Scientist: A phenylalanine stands out among the mostly charged and polar residues of this site, on a winged helix-turn-helix transcriptional regulator from Bacillales. The binder is a nanobody, and both chains are numbered sequentially.

Target: MTDIYRAIADPTRRKILSLLSRREYTQSELVDQFSISQPAVKKHIALLIEENLVSERREGRFRVYRLNQDALSEGYQKLQLEIGGLLEDKLLKLKAYVEGEQDGEDD

Starting nanobody: QVQLVESGGGLVQAGGSLRLSCAASGSISSSNIMGWYRQAPGKERELVAAITSNGETDYADSVKGRFTISRDNAKNTVYLQMNSLKPEDTAVYYCNFKDLGGRGREGGKYDYWGKGTPVTVSS

Folding the sequences together gives this model.
């Protein structure tokens, strides 16, 4: 189960996801895109792999990372439902309040 | 689609040197791994050397210190400098191109192979 909130909470992880949405990267190529330390970048990558948003493969000694597009899409859909549910609940409470007042005036 | 054109193979005496070249053309992504594999008669194809677009290299243990891989990204060309050649280096050498330009679903696992250039090292 992907925890999309954990994954996208950090701007470094969002940039990693954005880069991988365009193409695959070797580990050294991906690390080169950031000014923070290599261990820090690798920790972010490990978290994204743990959440199943990024997969890793070996090409000889090279590590190559790719986006798990289906997992990202699924996580985004869950995000949309949860955020939409929060907004919908507040709008439904506001609508009931407003319609109660409007119904009393018109009726 | 990628086309690979190898050159530089041939016959050489032990202790000699050869330089292989492989030019890639077609739909070349900026992120790729180029390299050389070899296959001797009766043996499986094995990695010789590979190099990433940003210059990171990988070598088979049997060729370390004798072979040097390099690339010219402007020409999409990879080179293999083979020094101190031994009879056991005799094989057909194949250029390999691994495209990393695809997105996650489509993958960058698209391998392209050259036709091979034979290298014979006489004792």
């Amino acid at each position: 189960m992907t925890d999309i909130y954990r994954a996208i909470a950090d701007p470094t992880r969002r940039k990693i996801l954005s880069l991988l949405s365009r193409r695959e990267y070797t580990q050294s190529e991906l690390v080169d895109q950031f000014s923070i330390s290599q261990p820090a970048v690798k920790k972010h990558i490990a978290l994204l792999i743990e959440e199943n948003l990024v997969s890793e493969r070996r090409e000889g000694r090279f590590r190559v990372y790719r986006l798990n597009q289906d997992a990202l899409s699924e996580g985004y859909q869950k995000l949309q439902l949860e955020i939409g549910g929060l907004l919908e609940d507040k709008l439904l409470k506001l609508k009931a309040y407003v319609e109660g007042e409007q119904d009393g005036e018109d009726d | 689609q990628v086309q690979l054109v190898e050159s530089g193979g041939g016959l050489v005496q032990a202790g000699g040197s050869l330089r292989l070249s492989c030019a890639a053309s077609g739909s070349i992504s900026s992120s790729n791994i180029m390299g050389w594999y070899r296959q001797a008669p009766g043996k499986e194809r094995e990695l010789v050397a590979a190099i990433t677009s940003n210059g990171e290299t990988d070598y088979a243990d049997s060729v370390k210190g004798r072979f040097t891989i390099s690339r010219d990204n402007a020409k999409n060309t990879v080179y293999l400098q083979m020094n101190s050649l031994k009879p056991e280096d005799t094989a057909v050498y194949y250029c390999n191109f691994k495209d990393l330009g695809g997105r996650g679903r489509e993958g960058g696992k698209y391998d392209y192979w050259g036709k091979g250039t034979p290298v014979t090292v006489s004792s």

How do they meet?

Colleague: The nanobody's CDR2 gathers around that phenylalanine, F62, while CDR1 reaches the target's R23 and CDR3 runs past E24 and E59. All structures and outcomes here are a model's predictions, and real binding may differ.

Scientist: What happens with S31P/D58P/G102S, one swap in each CDR?

Colleague: Computed binding drops sharply, and the model cannot place the nanobody reliably. S31 had hydrogen-bonded to the target's R23 and E29, and D58 to the backbone of R61, while G102 only grazed R23 and E24. Proline cannot make those side-chain bonds and restricts the backbone, but no single swap can be blamed.

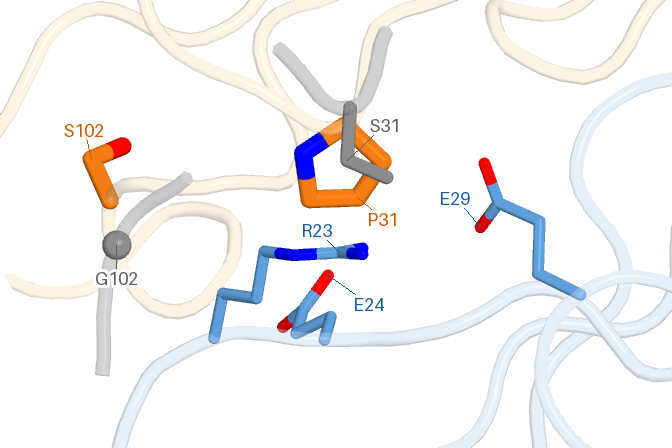
S31P and G102S near the target's R23, E24 and E29, with old side chains gray, new ones orange and target residues blue. The close-ups each come from a single predicted structure, whose polar contacts are dashed; the description keeps to bonds found in a majority of the models.

Scientist: And G101T alone, in CDR3?

Colleague: It scores below the starting design. The glycine brushed the target's R22 and R23, and threonine rests against R23. The firmer contact doesn't explain the loss, though a branched side chain may constrain the loop.

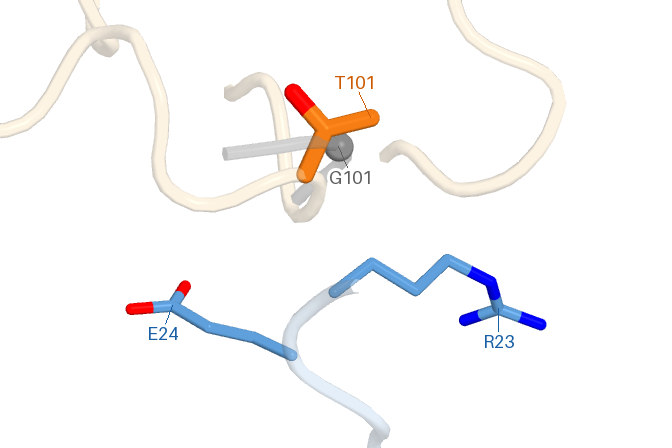
G101T beside the target's R23 and E24.

Scientist: What about G104Y, further along that loop?

Colleague: Computed binding goes up, making this the best design so far. Glycine hardly reached the target's R66, whereas tyrosine lies along S21, R22 and R23 and hydrogen-bonds to the backbone of L20. Its ring and hydroxyl seem to suit this helix end. The binder's R103 also gains a salt bridge to E24, although it nears the like-charged R57 and R66, and its I33 loses touch with E59.

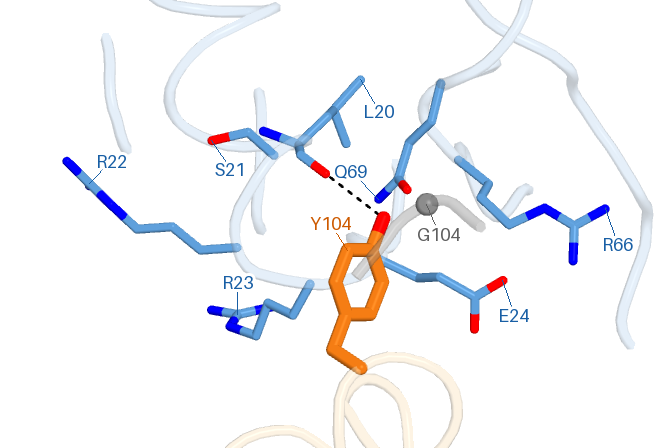
G104Y with the target's L20 to E24, R66 and Q69, the old binder overlaid on the new pose.

Scientist: From there, how does D58S/G101S/Y104R fare?

Colleague: It scores far below the best design so far. In CDR2, S58 still touches the target's R61 and F62 but lacks the bond to R61's backbone. S101 only skims R22 and R23, and R104 finds no lasting partner, perhaps repelled by the target's arginines. The binder's S31 and R103 also lose their links to E29 and E24, respectively.

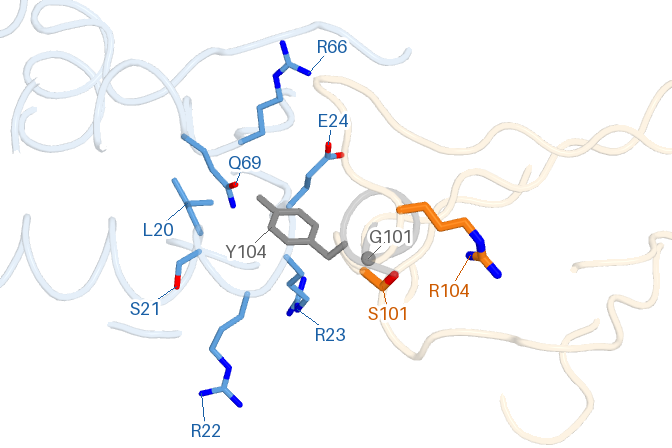
Y104R and G101S near the target's L20 to E24, R66 and Q69.

Scientist: And T52M/K98L/R103P, across CDR2 and CDR3?

Colleague: Computed binding goes down a long way. M52 extends threonine's contact with the target's F62 to T26 and E29, but the nearby binder residue N54 loses its hydrogen bonds to S28 and D32. L98 and P103 touch E59 and E24, respectively, without the former salt bridges. Trading those polar links for nonpolar contact may be the cost.

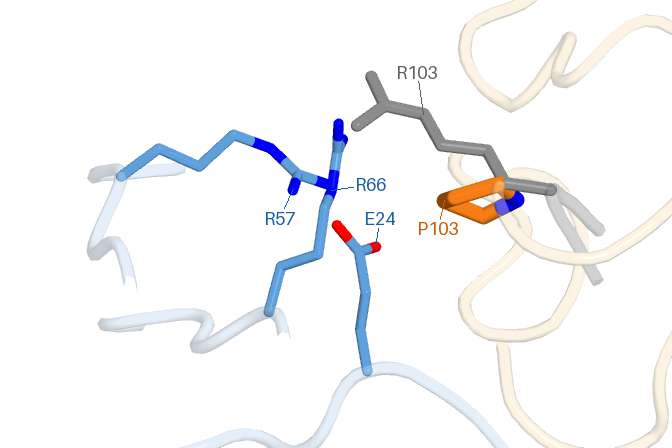
R103P among the target's E24, R57 and R66.

Scientist: What does I28V/S31A/G101E do?

Colleague: It scores above the best design so far, and all three swaps carry forward. In CDR1, position 28 has no stable target contact either way, and A31 stays against the target's R23 while giving up serine's hydrogen bonds. E101 now leans on R23 too. An acid beside an arginine is plausible chemistry, but no salt bridge appears, and the credit cannot be divided.

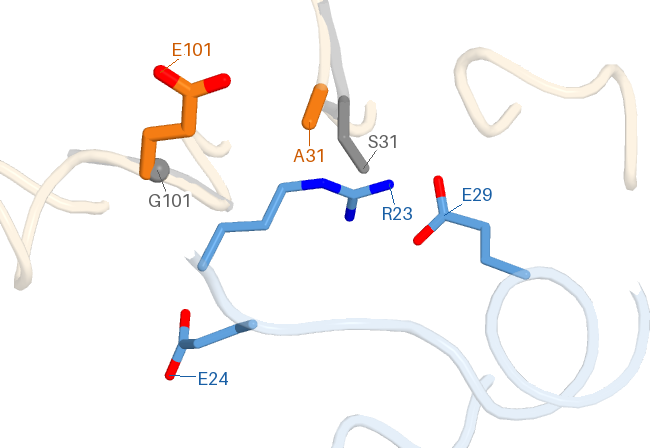
S31A and G101E near the target's R23, E24 and E29.

Scientist: How about T52N, in CDR2?

Colleague: Computed binding is about unchanged, so T52 stays. Asparagine keeps the contact with the target's F62 and adds hydrogen bonds to T26 and S28, while the binder's I33 reaches T26. The new bonds may only repay the cost of taking polar groups out of water.

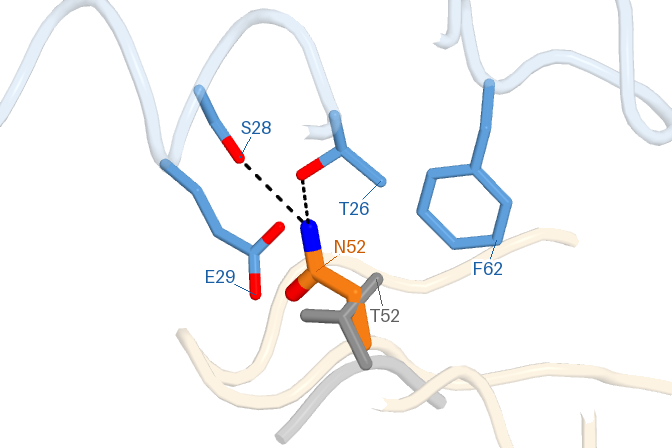
T52N with the target's T26, S28, E29 and F62.

Scientist: And R103L, in CDR3?

Colleague: It scores level with the best design so far and isn't kept. Arginine formed a salt bridge with the target's E24 but sat near R57 and R66, whereas leucine makes only faint contact with E24 and R66. Losing an attraction and a repulsion together may cancel out.

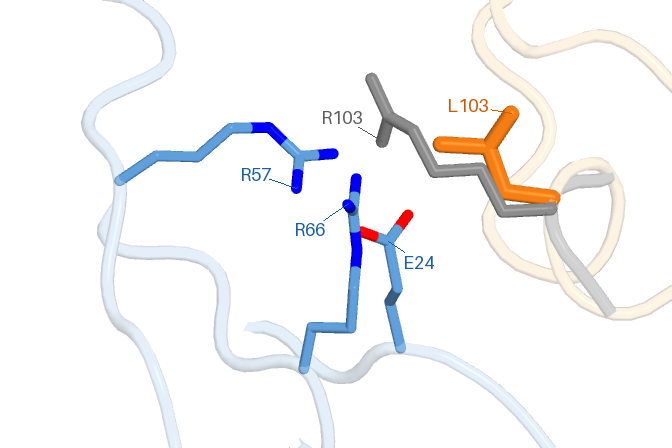
R103L near the target's E24, R57 and R66.

Scientist: What comes of A50T/E56V/Y104E?

Colleague: Computed binding falls steeply, with no trustworthy placement of the nanobody. In CDR2, A50 lay at the edge of the target's F62, and E56 touched that ring and hydrogen-bonded to S28. Y104 covered L20 through E24 and bonded to the backbones of L20 and L67. Valine cannot supply E56's bond and glutamate has no ring, so two patches may suffer at once.

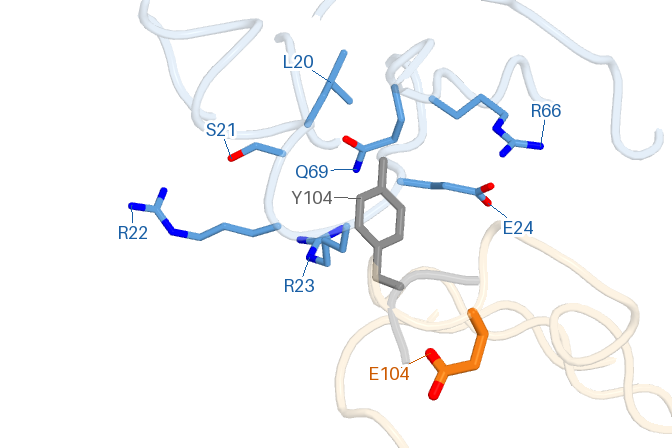
Y104E with the target's L20 to E24, R66 and Q69.

Scientist: And K98G alone, in CDR3?

Colleague: It scores far below the best design so far, and the predicted arrangement becomes uncertain. Lysine lay against the target's E59 and formed a salt bridge with it. Glycine offers neither reach nor charge, which suggests this pairing anchors the nanobody, though a looser loop could contribute.

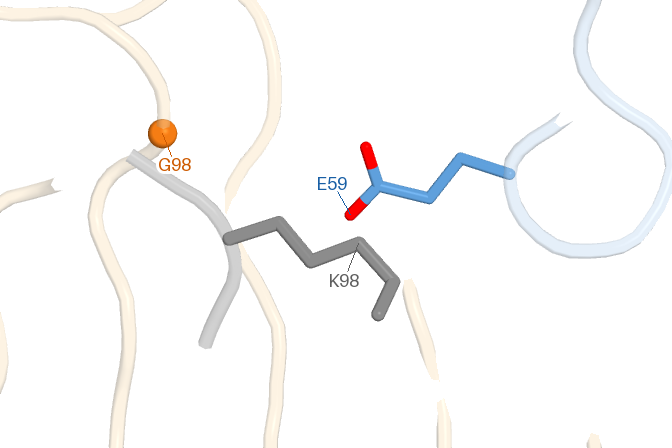
K98G beside the target's E59.

Scientist: How does the round with N54H/R103D/Y104D go?

Colleague: Computed binding goes down heavily. In CDR2, H54 touches the target's E29 in place of asparagine's hydrogen bond to D32. D103 has no steady partner, and D104 trades tyrosine's broad contact for a salt bridge to R66. The binder's Y110 also loses its hydrogen bonds to R57 and E59. One new charge pair apparently cannot cover so many losses.

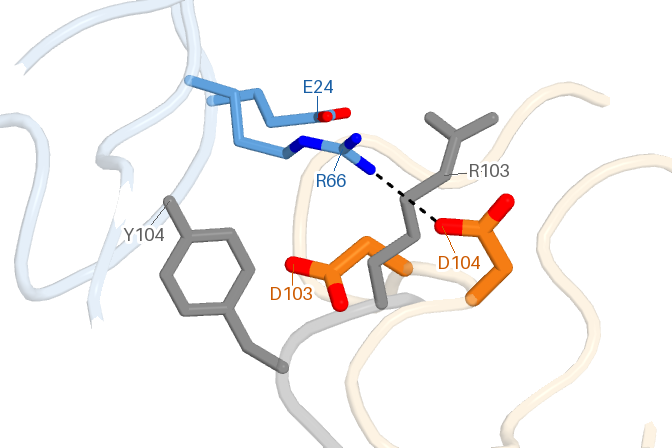
Y104D and R103D near the target's E24 and R66, the old binder overlaid on the new pose.

Scientist: What about T52L/N54E/Y104F?

Colleague: That scores well below the best design so far, a large drop. L52 adds the target's T26 to its F62 contact, but E54 loses the bond to D32 and brings negative charge close to both E29 and D32. F104, lacking the hydroxyl, makes neither backbone bond and touches only R22 and R23. Either the repulsion or the missing hydroxyl could matter.

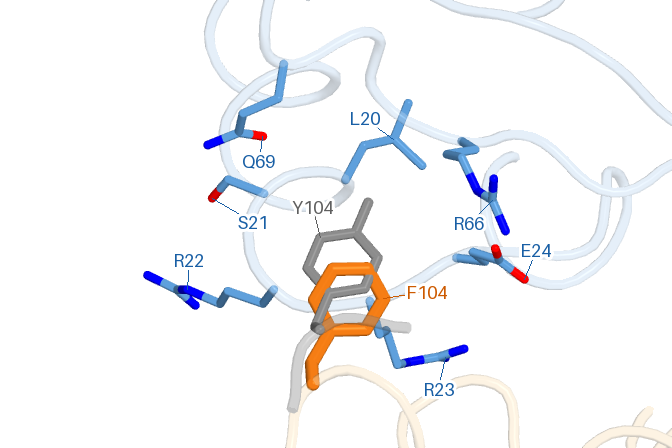
Y104F with the target's L20 to E24, R66 and Q69.

Scientist: And L100R/E101D/R103E, all in CDR3?

Colleague: Computed binding goes far down. L100 rested on the target's E24 and shared a backbone-to-backbone hydrogen bond with it, which R100 loses. D101 still meets R23, and E103 pairs with R66 but sits near the like-charged E24. The binder's K98 loses its salt bridge and Y110 its hydrogen bonds, suggesting a disturbance along the whole loop.

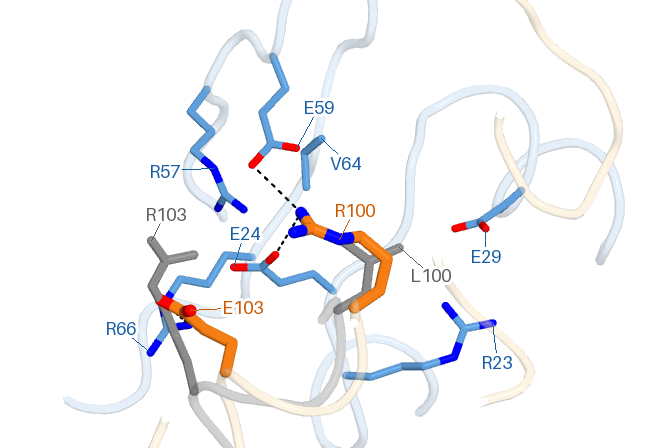
L100R and R103E near the target's R23, E24, E29, R57, E59, V64 and R66.

Scientist: What does L100R do by itself?

Colleague: It scores below the best design so far. This time arginine keeps the backbone bond and contact with the target's E24, and adds a salt bridge to E29. It also approaches R23, and that repulsion may outweigh the gain.

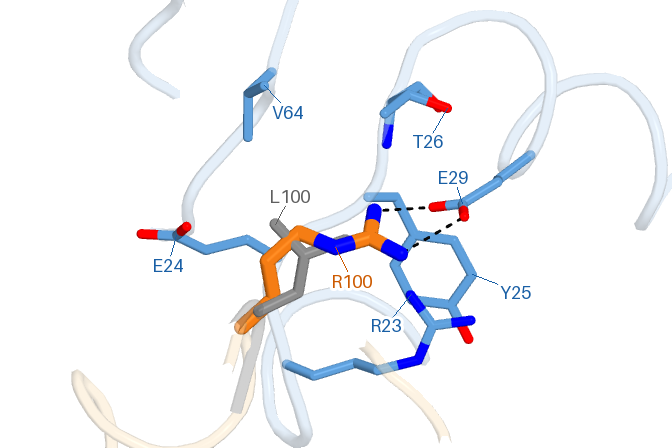
L100R among the target's R23 to T26, E29 and V64.

Scientist: And L100Y?

Colleague: Computed binding goes down markedly. Tyrosine keeps the backbone bond to the target's E24 and also reaches T26 and V64, but the binder's R103 and Y110 no longer fit against R66 and E59, respectively. As with arginine, a side chain larger than leucine may be hard to accommodate here.

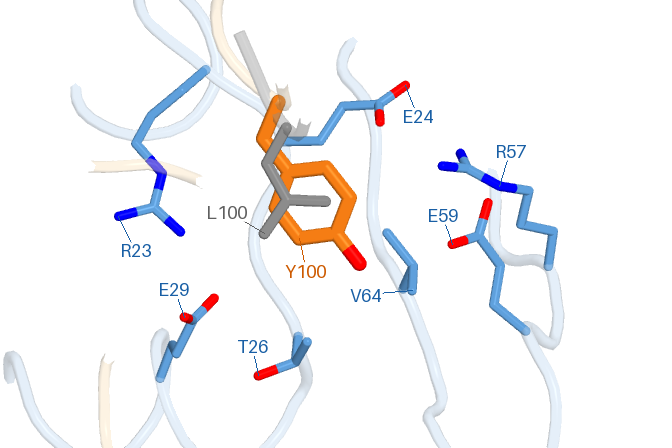
L100Y with the target's R23, E24, T26, E29, R57, E59 and V64.

Scientist: How does Y110R fare, late in CDR3?

Colleague: It scores below the best design so far. Tyrosine lay against the target's R57 and E59 and hydrogen-bonded to both, while arginine holds on to neither. A neutral hydroxyl can serve both charges, whereas a positive group drawn to E59 is probably repelled by R57.

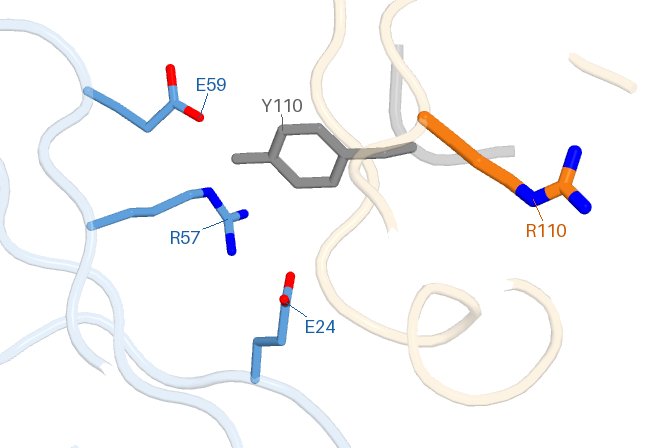
Y110R near the target's E24, R57 and E59.

Scientist: And R103H?

Colleague: Computed binding goes up, and the swap is kept. Histidine replaces the salt bridge to the target's E24 with a hydrogen bond and nestles against E24 and R66. Being mostly neutral, it likely escapes repulsion from R57 and R66 while keeping the polar link that leucine lacked.

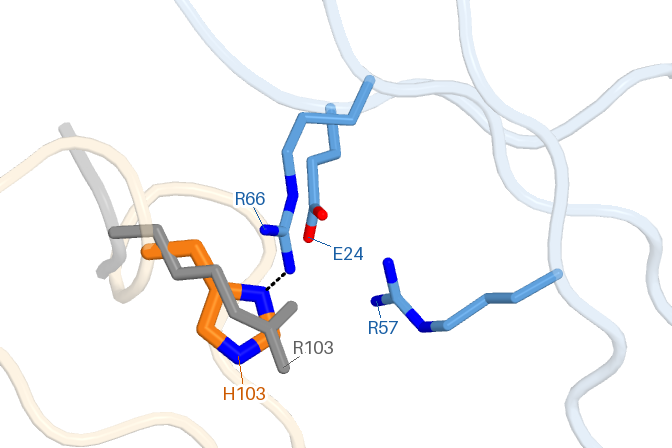
R103H among the target's E24, R57 and R66.

Scientist: Which design is best overall?

Colleague: The one carrying I28V/S31A/G101E/R103H/G104Y. It scores far above the start, with a confidently predicted interface.

Its sequence: QVQLVESGGGLVQAGGSLRLSCAASGSVSSANIMGWYRQAPGKERELVAAITSNGETDYADSVKGRFTISRDNAKNTVYLQMNSLKPEDTAVYYCNFKDLEGHYREGGKYDYWGKGTPVTVSS

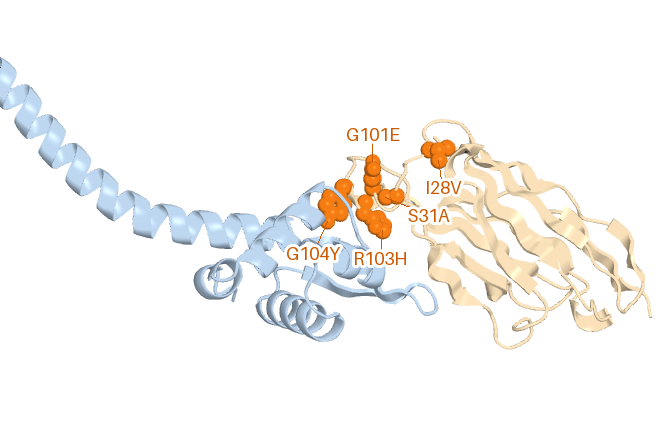
The final complex, with the target pale blue, the binder pale orange and side chains that differ from the start as orange spheres.

Scientist: So what does this target want from a binder?

Colleague: In CDR3, the predictions favor lysine at 98 for the target's E59, leucine at 100 against E24, and histidine at 103 between E24 and R66. They favor tyrosine at 104, to cover L20 through E24 and bond to the backbone, and at 110, to bridge R57 and E59.

In CDR2, the favored design surrounds the target's F62 with A50, T52, E56 and D58, while N54 bonds to S28 and D32. A31 and E101 meet R23, though their benefit appears only jointly with I28V.

The predictions argue against removing K98's side chain, enlarging L100, and putting threonine at 101 or arginine at 110. Combined swaps also caution against an acid at 54 and against replacing Y104. Acids and arginines lie close together on this target, so a new charge often meets a like one, and neutral side chains that hydrogen-bond are often the better predicted fit.